The target was cytochrome P450 from Cyanobacteriota, possibly just one domain of it.

Target sequence: MFQDPTQGAIAPTHSPAPLPEHNYEYGRHMLFGTLSFVQITIKLLHKLNYAEPNDWSRPLPTGQPNEVMAILTKKVRID

Starting antibody Fv, with each chain numbered sequentially: VH: EVQLVESGGGLVQPGGSLRLSCAASGLTIEGKEMSWVRQAPGKGLEWVSVFEKFDITGNADSVKGRFTISRDNSKNTLYLQMNSLRAEDTAVYYCARADPWWALAVWGQGTTVTVSS VL: DIQMTQSPSSLSASVGDRVTITCRASQSIGELLNWYQQKPGKAPKLLIYAADNLESGVPSRFSGSGSGTDFTLTISSLQPEDFAIYYCQETASTDGGRTFGPGTKVDIK

A model of the two together, with the target as the first chain:
């Protein structure tokens, strides 16, 4: 939650101040590999605090042998 | 407080139909993986159906073509439509939500389905 | 399809015993293996997720280990409330499966 720092110090009034708005970008990560590669990568990104494991789809077949993919929809703050 | 409550179980003849409901409170089910798991009397746990992220669904081979999982986000409720019921479908049916690493962290108390003539 | 086996199918043990239960997958599942406890007439309870992570509120006497195809649940000092059936479950299947093992019953000796 972001607000202009000078305006964020506004004292309480008879009506509540509006909550700050932030700008976001949305993206998708598509992670391809063997099952073990995909699992290890999700684990590493969790250790780096980038995404929770449950934010990914489970590994899905791609139609290629020994290949799966997982999808992550990610919302990031840009301001 | 998080709670899942199953309903809709009962006695039904072979070939009949039932619709199970799982009402969630204290959590939202939108965007979460949800499963139906059953347990026949005196037997182990058997995964039945899953509603995954991105609205992907799956069914165990034993129920494919007969059972359909669905979700109503406005009612925060998961469903299992069971058609062409057989005696081997007799079980307690649990609703469960996956949380860490697709592990089933939240379970309902179950609803009993009995299929007999 | 991934098949899961558990060993032993049942065991008898005394309070204070160290108990080890194994689970084997028919193919590598990485670390995507969960453990559940179930008492008579109750819903299952998650104990361990992703092979070795203890679920919140679960006593530290429970631990998990393994990767690939072979996994172990250990109870370091069995307590009276630990007499139950224990199930493993894989979450690695790409065809939608979430296969449970057949269970291991832990009884009072």
């Amino acid at each position: 939650m972001f607000q202009d720092p000078t305006q964020g110090a506004i004292a309480p009034t008879h009506s509540p101040a509006p909550l700050p708005e932030h700008n976001y970008e949305y993206g998708r990560h598509m992670l391809f590999g063997t099952l073990s590669f995909v699992q290890i990568t999700i684990k590493l990104l969790h250790k780096l605090n980038y995404a929770e494991p449950n934010d990914w789809s489970r590994p899905l077949p791609t139609g290629q042998p020994n290949e799966v993919m997982a999808i992550l929809t990610k919302k990031v703050r840009i301001d | 407080e998080v709670q899942l409550v199953e309903s809709g179980g009962g006695l039904v003849q072979p070939g009949g139909s039932l619709r199970l409901s799982c009402a969630a409170s204290g959590l939202t089910i939108e965007g979460k993986e949800m499963s139906w798991v059953r347990q026949a009397p005196g037997k182990g746990l058997e995964w039945v159906s899953v509603f995954e992220k991105f609205d992907i669904t799956g069914n165990a081979d034993s129920v494919k073509g007969r059972f359909t999982i669905s979700r109503d986000n406005s009612k925060n409720t998961l469903y299992l439509q069971m058609n062409s019921l057989r005696a081997e479908d007799t079980a307690v049916y649990y609703c469960a939500r996956a949380d860490p690493w697709w592990a089933l962290a939240v379970w309902g108390q179950g609803t009993t389905v009995t299929v007999s003539s | 399809d991934i098949q899961m086996t558990q060993s032993p199918s049942s065991l008898s043990a005394s309070v204070g015993d160290r108990v080890t239960i194994t689970c084997r997958a028919s193919q590598s599942i990485g670390e995507l293996l969960n453990w559940y406890q179930q008492k008579p007439g109750k819903a299952p309870k998650l104990l361990i997720y992703a092979a070795d992570n203890l679920e919140s509120g679960v006593p530290s006497r429970f631990s998990g280990s393994g990767s690939g195809t072979d996994f172990t649940l250990t109870i370091s000092s069995l307590q009276p409330e630990d007499f139950a059936i224990y199930y493993c479950q894989e979450t690695a299947s790409t065809d939608g499966g979430r296969t449970f093992g057949p269970g291991t019953k832990v009884d009072i000796k």

All structures and binding effects described here were predicted, not measured.

Step 1 made the change H:F54S in CDR-H2 (H: and L: mark the binder's heavy and light chains; unprefixed residues are the target's). The phenylalanine had rested against S57, I71 and T73. Predicted binding trailed that of the baseline, the best design so far, which here was the starting one. No reliable pose emerged. Serine was probably too small and polar to cover this partly hydrophobic patch.

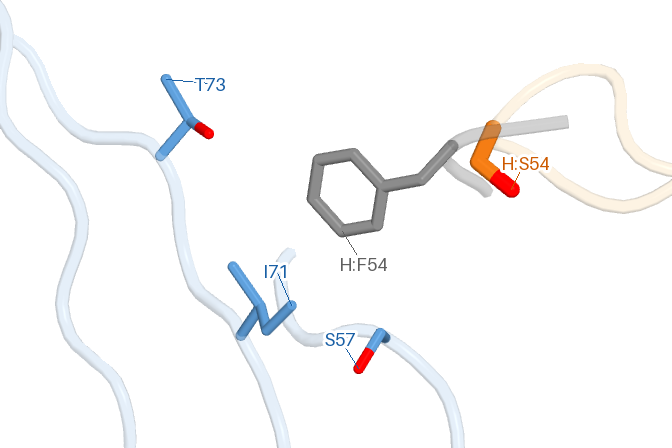
H:F54S beside S57, I71 and T73, with the old side chain gray, the new one orange and target residues blue. The close-ups each come from a single predicted structure, whose polar contacts are dashed; the text goes by what most predictions agree on, which may be fewer bonds.

Step 2 combined H:P100S and H:W101V in CDR-H3. The proline had grazed N54, while the tryptophan lay against I42, K43 and P53 and made a backbone hydrogen bond to N54. Given these changes, the binder was expected to bind worse. The model could not place it confidently. Losing either the broad ring or proline's rigidity could have been responsible.

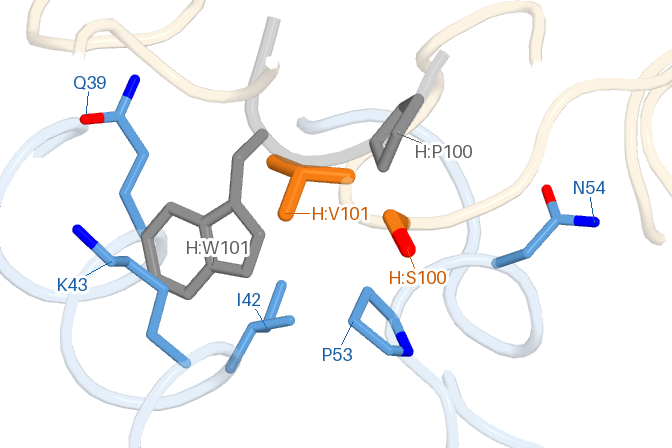
H:W101V and H:P100S with Q39, I42, K43, P53 and N54.

Step 3 tried H:D99Y, L:S28K and L:G30D, at positions in faint contact with N54, L35 and Q39, respectively. Computed binding went down against the baseline. The pose was uncertain, and added bulk or charge at these edges may have been hard to accommodate.

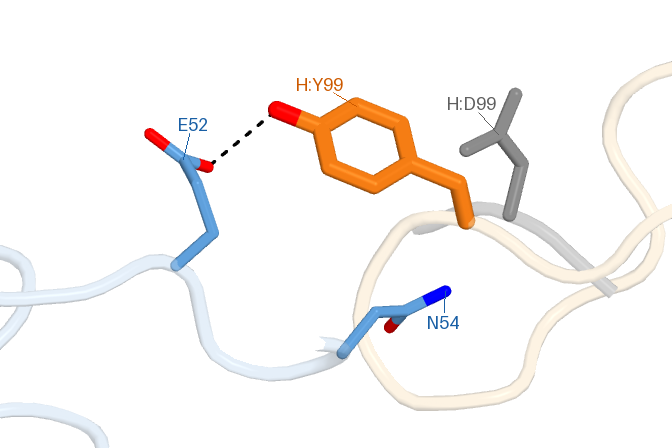
H:D99Y near the target's E52 and N54.

Step 4 introduced H:D99E and L:G30A, where the old residues had only brushed N54 and Q39, respectively. In the model, the pair appeared to leave the binder better at binding, and it became the baseline. H:E99 now packed against N54 and L:A30 against L35, while H:W101 reached Q39 and L:L32 reached L35. Each change added just one carbon, plausibly enough to close a small gap.

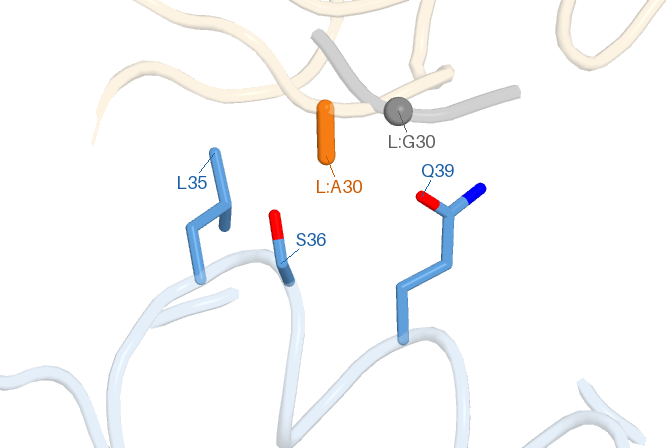
L:G30A beside L35, S36 and Q39.

Step 5 brought together H:A98E, L:E31P and L:A92S. H:A98 had lightly touched N54, and L:A92 had skimmed L35 and P59. L:E31 had formed a salt bridge with K43 and a backbone hydrogen bond to Q39. The model indicated that the changes likely diminished binding greatly, and it gave no dependable pose. Proline lacks both the charge and the backbone NH of glutamate, making it a suspect, though the other changes may have contributed.

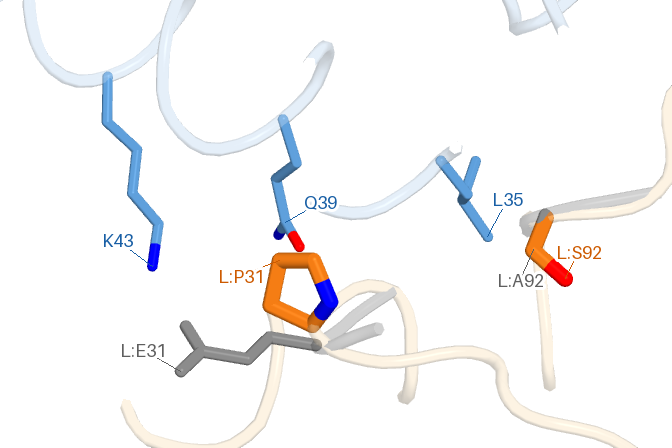
L:E31P and L:A92S, laid onto the earlier pose, with L35, Q39 and K43.

Step 6 paired H:E99D with H:W101R. The glutamate had leaned on N54, and the tryptophan had spanned Q39, I42, K43 and P53. The variant's predicted binding fell short of the baseline's. H:D99 hydrogen-bonded to N54, and H:R101 hydrogen-bonded to Q39 and kept P53 but left I42 and K43. H:W102 and L:E31 lost backbone hydrogen bonds. The new polar contacts apparently did not make up for the aromatic surface.

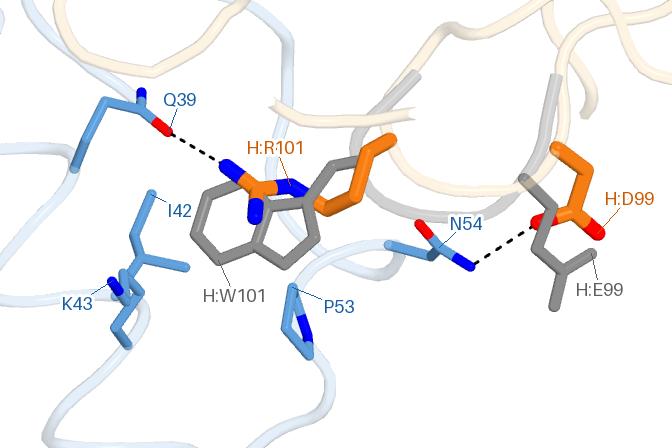
H:W101R and H:E99D among Q39, I42, K43, P53 and N54.

Step 7 tested L:E31R alone, at the CDR-L1 position bonded to Q39 and paired with K43. With arginine there, the binder was expected to bind far worse. No convincing pose was found. Reversing the charge presumably turned attraction to K43 into repulsion.

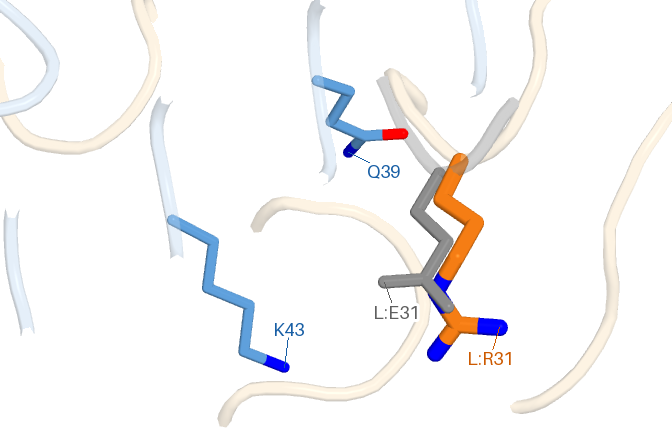
L:E31R near Q39 and K43.

Step 8 changed a CDR-H2 isoleucine that sat against L60, making H:I56M. Modelled binding went up, and the change was carried forward. Methionine kept the L60 contact; elsewhere, L:A30 gained S36 and L:S93 lost its backbone hydrogen bond to R58. A flexible, unbranched side chain may have fitted more comfortably, but the contacts did not clearly explain the gain.

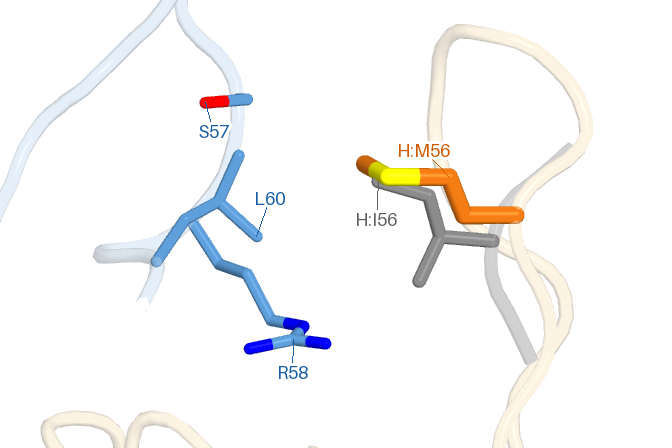
H:I56M with S57, R58 and L60.

Step 9 made L:S93G in CDR-L3, where serine had only skirted R58 and P59. The change appeared to leave the modelled binder worse at binding. Glycine made a backbone hydrogen bond to R58, and H:A98 gained one to N54, but L:T94 came away from P59 and L60, and L:A30 from S36. A looser loop may have cost more in packing than those bonds returned.

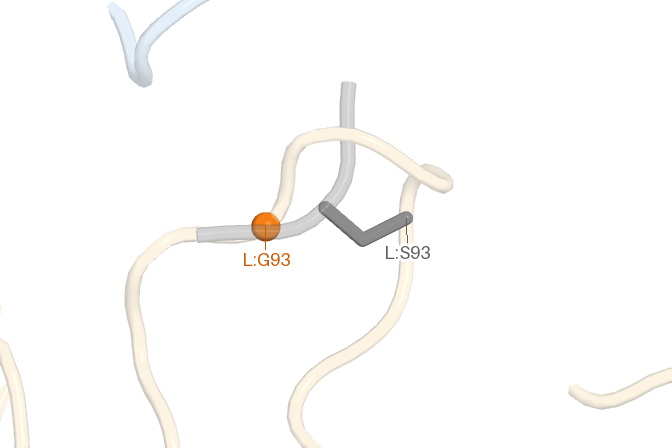
L:S93G, with no target residue near enough to be drawn.

Step 10 examined H:E99D by itself, at a residue then making a backbone hydrogen bond to N54. According to the model, it likely had no real effect on binding, so glutamate stayed. Aspartate kept the bond, which needs no particular side-chain length. By inference, L:G30A probably mattered more in step 4, and H:W101R in step 6.

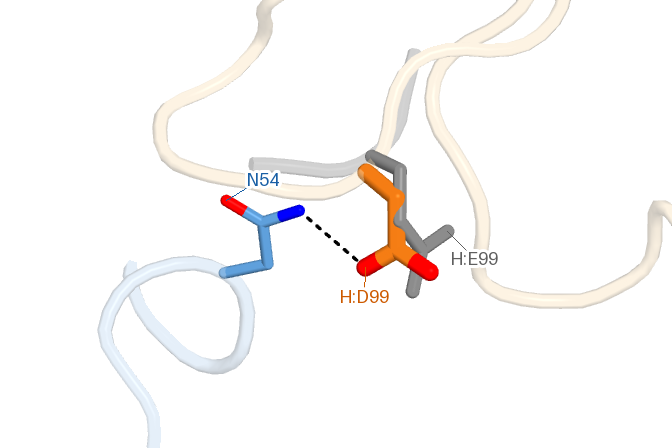
H:E99D beside N54.

Step 11 tried L:G96A, at a glycine in marginal contact with R58. Predicted binding resembled that of the baseline, which was retained. The added methyl group met R58, but apparently buried too little surface to matter.

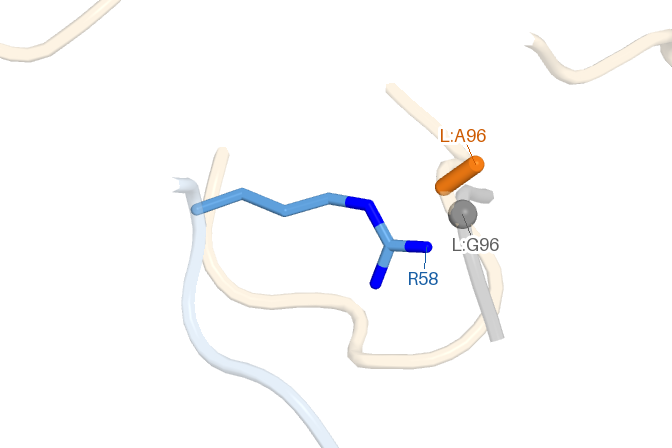
L:G96A next to R58.

Step 12 combined H:K53L, H:W101L and H:W102F. The lysine had lain against D55, H:W101 across Q39, I42, K43 and P53, and H:W102 along S57, R58 and P59. With all three changes, the binder was predicted to bind much less well. Its placement was unresolved. Shrinking both tryptophans while removing a charge near D55 may have taken away too much at once.

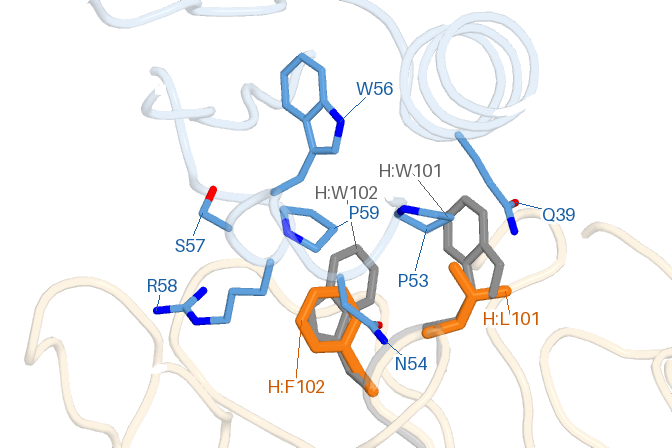
H:W101L and H:W102F, laid onto the earlier pose, with Q39, P53, N54 and W56 through P59.

Step 13 paired H:W102L with L:E31D, altering the tryptophan along S57 to P59 and the glutamate at Q39 and K43. Computed binding was down relative to the baseline. Leucine retained only R58. Aspartate preserved the K43 salt bridge but not the bond to Q39, and L:A30 lost S36. Either shorter side chain could have loosened the fit.

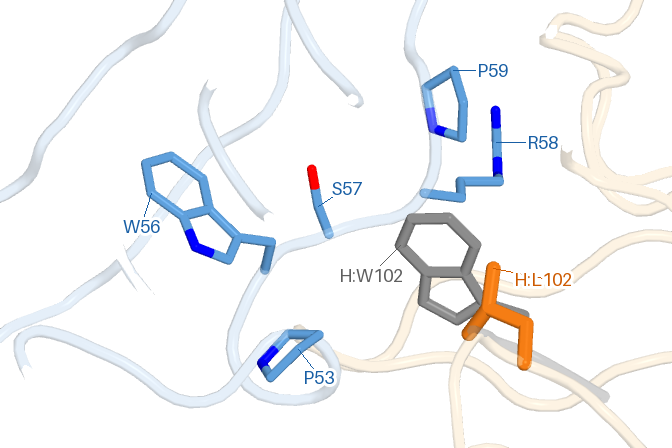
H:W102L with P53, W56, S57, R58 and P59.

Step 14 introduced H:F54L, H:W102V and L:R98G. The phenylalanine had covered S57, I71 and T73, the tryptophan had lined S57 to P59, and the arginine had pressed against the like-charged R58. In the model, this combination appeared to make the binder better at binding, and all three changes were kept.

The pose shifted. H:L54 touched only S57, H:V102 packed against P53 with a backbone hydrogen bond to N54, and L:G98 made no lasting contact. H:E33 replaced H:E52 as the salt-bridge partner of R58, H:K53 reached S57, and H:W101 left K43. Relief of charge repulsion and room to settle differently were plausible reasons, but no single change could be credited.

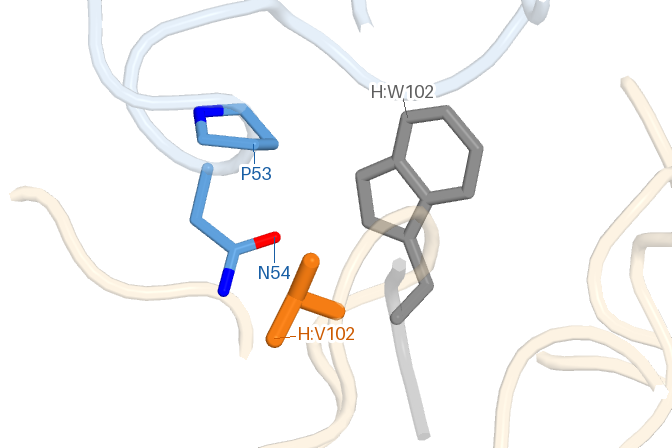
H:W102V near P53 and N54, with the old binder laid onto the new pose.

Step 15 tested H:E30F and L:G96R. The glutamate had no persistent target contact, while the glycine made a backbone hydrogen bond to R58. The prediction was that these changes likely diminished binding sharply. No trustworthy pose resulted. Arginine may have brought crowding and positive charge back near R58, although an effect of H:E30F could not be excluded.

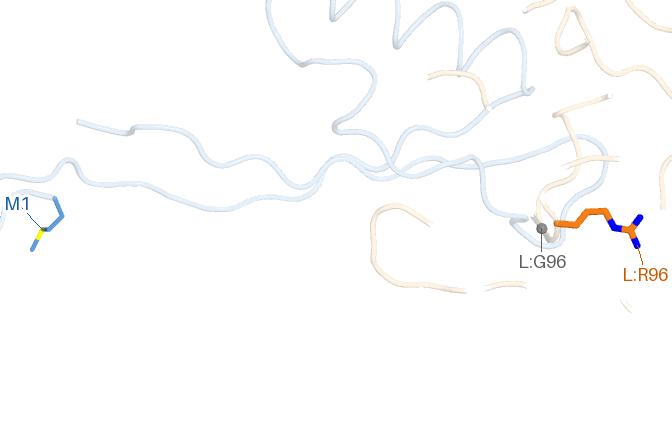
L:G96R with the target's M1.

Step 16 made the reversion H:L54F, where leucine rested on S57. Predicted binding trailed the baseline's by a wide margin. The ring regained I71, but H:W101 lost R58 and H:V102 lost its bond to N54. Phenylalanine, which had outperformed serine in the original arrangement, seemed too bulky for the shifted one.

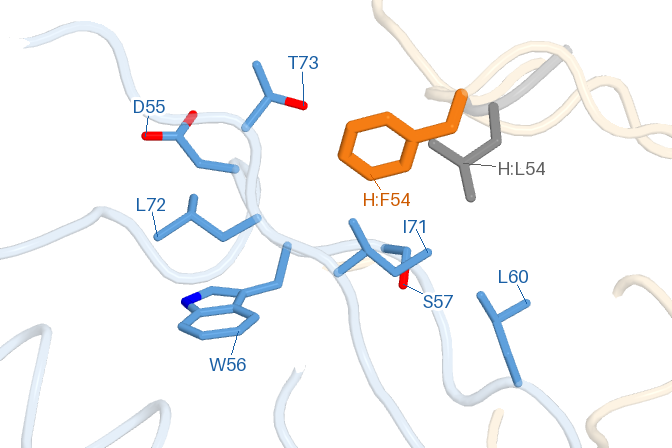
H:L54F amid D55, W56, S57, L60, I71, L72 and T73.

Step 17 combined H:D55F, H:M56Q and L:A30Y. The aspartate had grazed P5, the methionine now lay along F2, Q3 and D4, and the alanine sat against L35 and S36. So altered, the binder was expected to bind far worse. The model settled on no clear pose. Tyrosine may have been too large beside the helix, or glutamine too polar beside F2; the effects could not be separated.

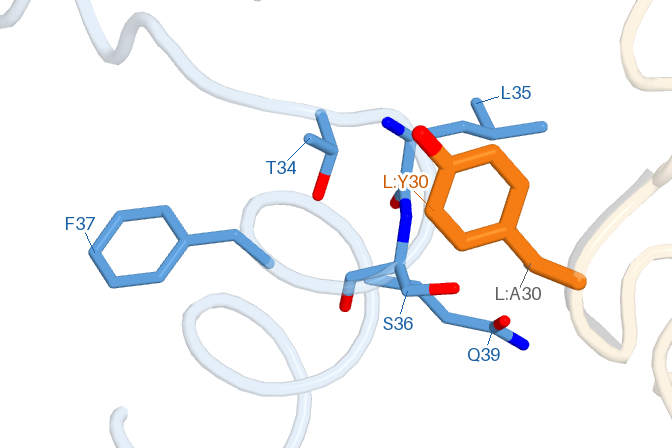
L:A30Y, laid onto the earlier pose, with T34, L35, S36, F37 and Q39.

Step 18 tried H:D55G, H:M56I and L:A92G, at residues that had brushed P5, packed along F2 to D4, and skimmed L35 and P59, respectively. Modelled binding went down against the baseline. Neither H:G55 nor H:I56 held a target contact, while L:G92 stayed marginal. H:E52 reached R58, H:K53 bonded to the backbone of D55, and L:T94 met V68, but these gains apparently did not offset losing the target's N-terminus.

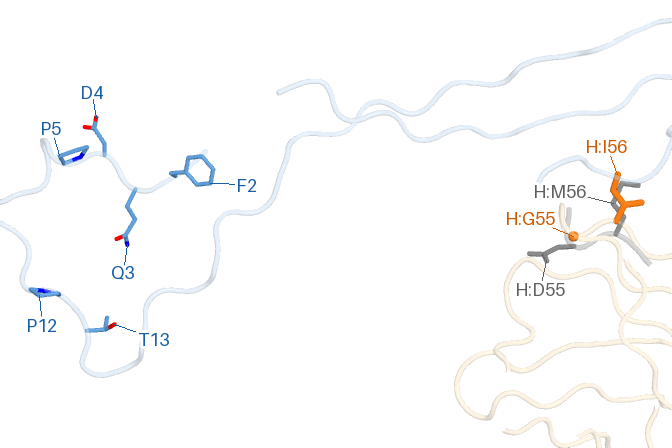
H:M56I and H:D55G with F2, Q3, D4, P5, P12 and T13.

The best design overall came from step 14 and carried H:F54L, H:I56M, H:D99E, H:W102V, L:G30A and L:R98G. It was predicted to bind far better than the starting design, with moderate confidence in its interface.

Final sequence: VH: EVQLVESGGGLVQPGGSLRLSCAASGLTIEGKEMSWVRQAPGKGLEWVSVFEKLDMTGNADSVKGRFTISRDNSKNTLYLQMNSLRAEDTAVYYCARAEPWVALAVWGQGTTVTVSS VL: DIQMTQSPSSLSASVGDRVTITCRASQSIAELLNWYQQKPGKAPKLLIYAADNLESGVPSRFSGSGSGTDFTLTISSLQPEDFAIYYCQETASTDGGGTFGPGTKVDIK

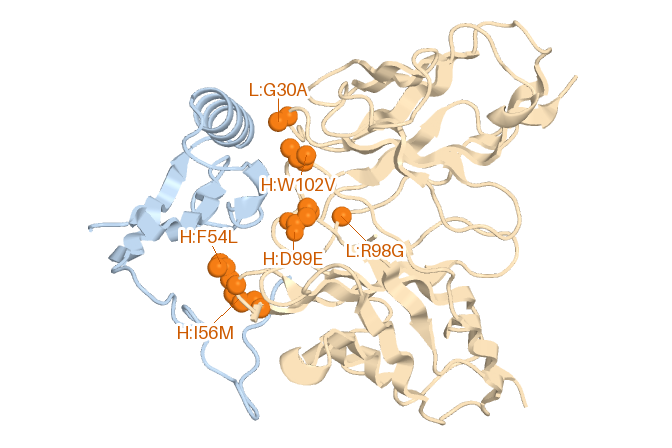
The whole final complex, with the target pale blue, the binder pale orange and the side chains that differ from the start as orange spheres.

The predictions favored a broad aromatic at the center, with H:W101 spanning V38, Q39, I42, P53, R58 and P59, and a compact H:V102 beside P53 and N54. They favored acidic partners for the target's positive charges: L:E31 for K43 and H:E33 for R58. Around this core, the preferred side chains were small L:A30 against L35 and S36, medium-sized hydrophobic H:L54 against S57, and flexible H:M56 along F2 to D4. CDR-L3 supplied backbone hydrogen bonds to R58 through L:S93 and L:G96, and packing on P59 to P61 through L:T94. Either acid served at H:99 when compared before the pose shifted.

The predictions argued against positive charge facing K43, glycine at L:93, and phenylalanine at H:54 once the pose had shifted. Less firmly, because these came with other changes, they disfavored replacing H:W101, placing arginine near R58, and putting bulky or charged residues at L:30.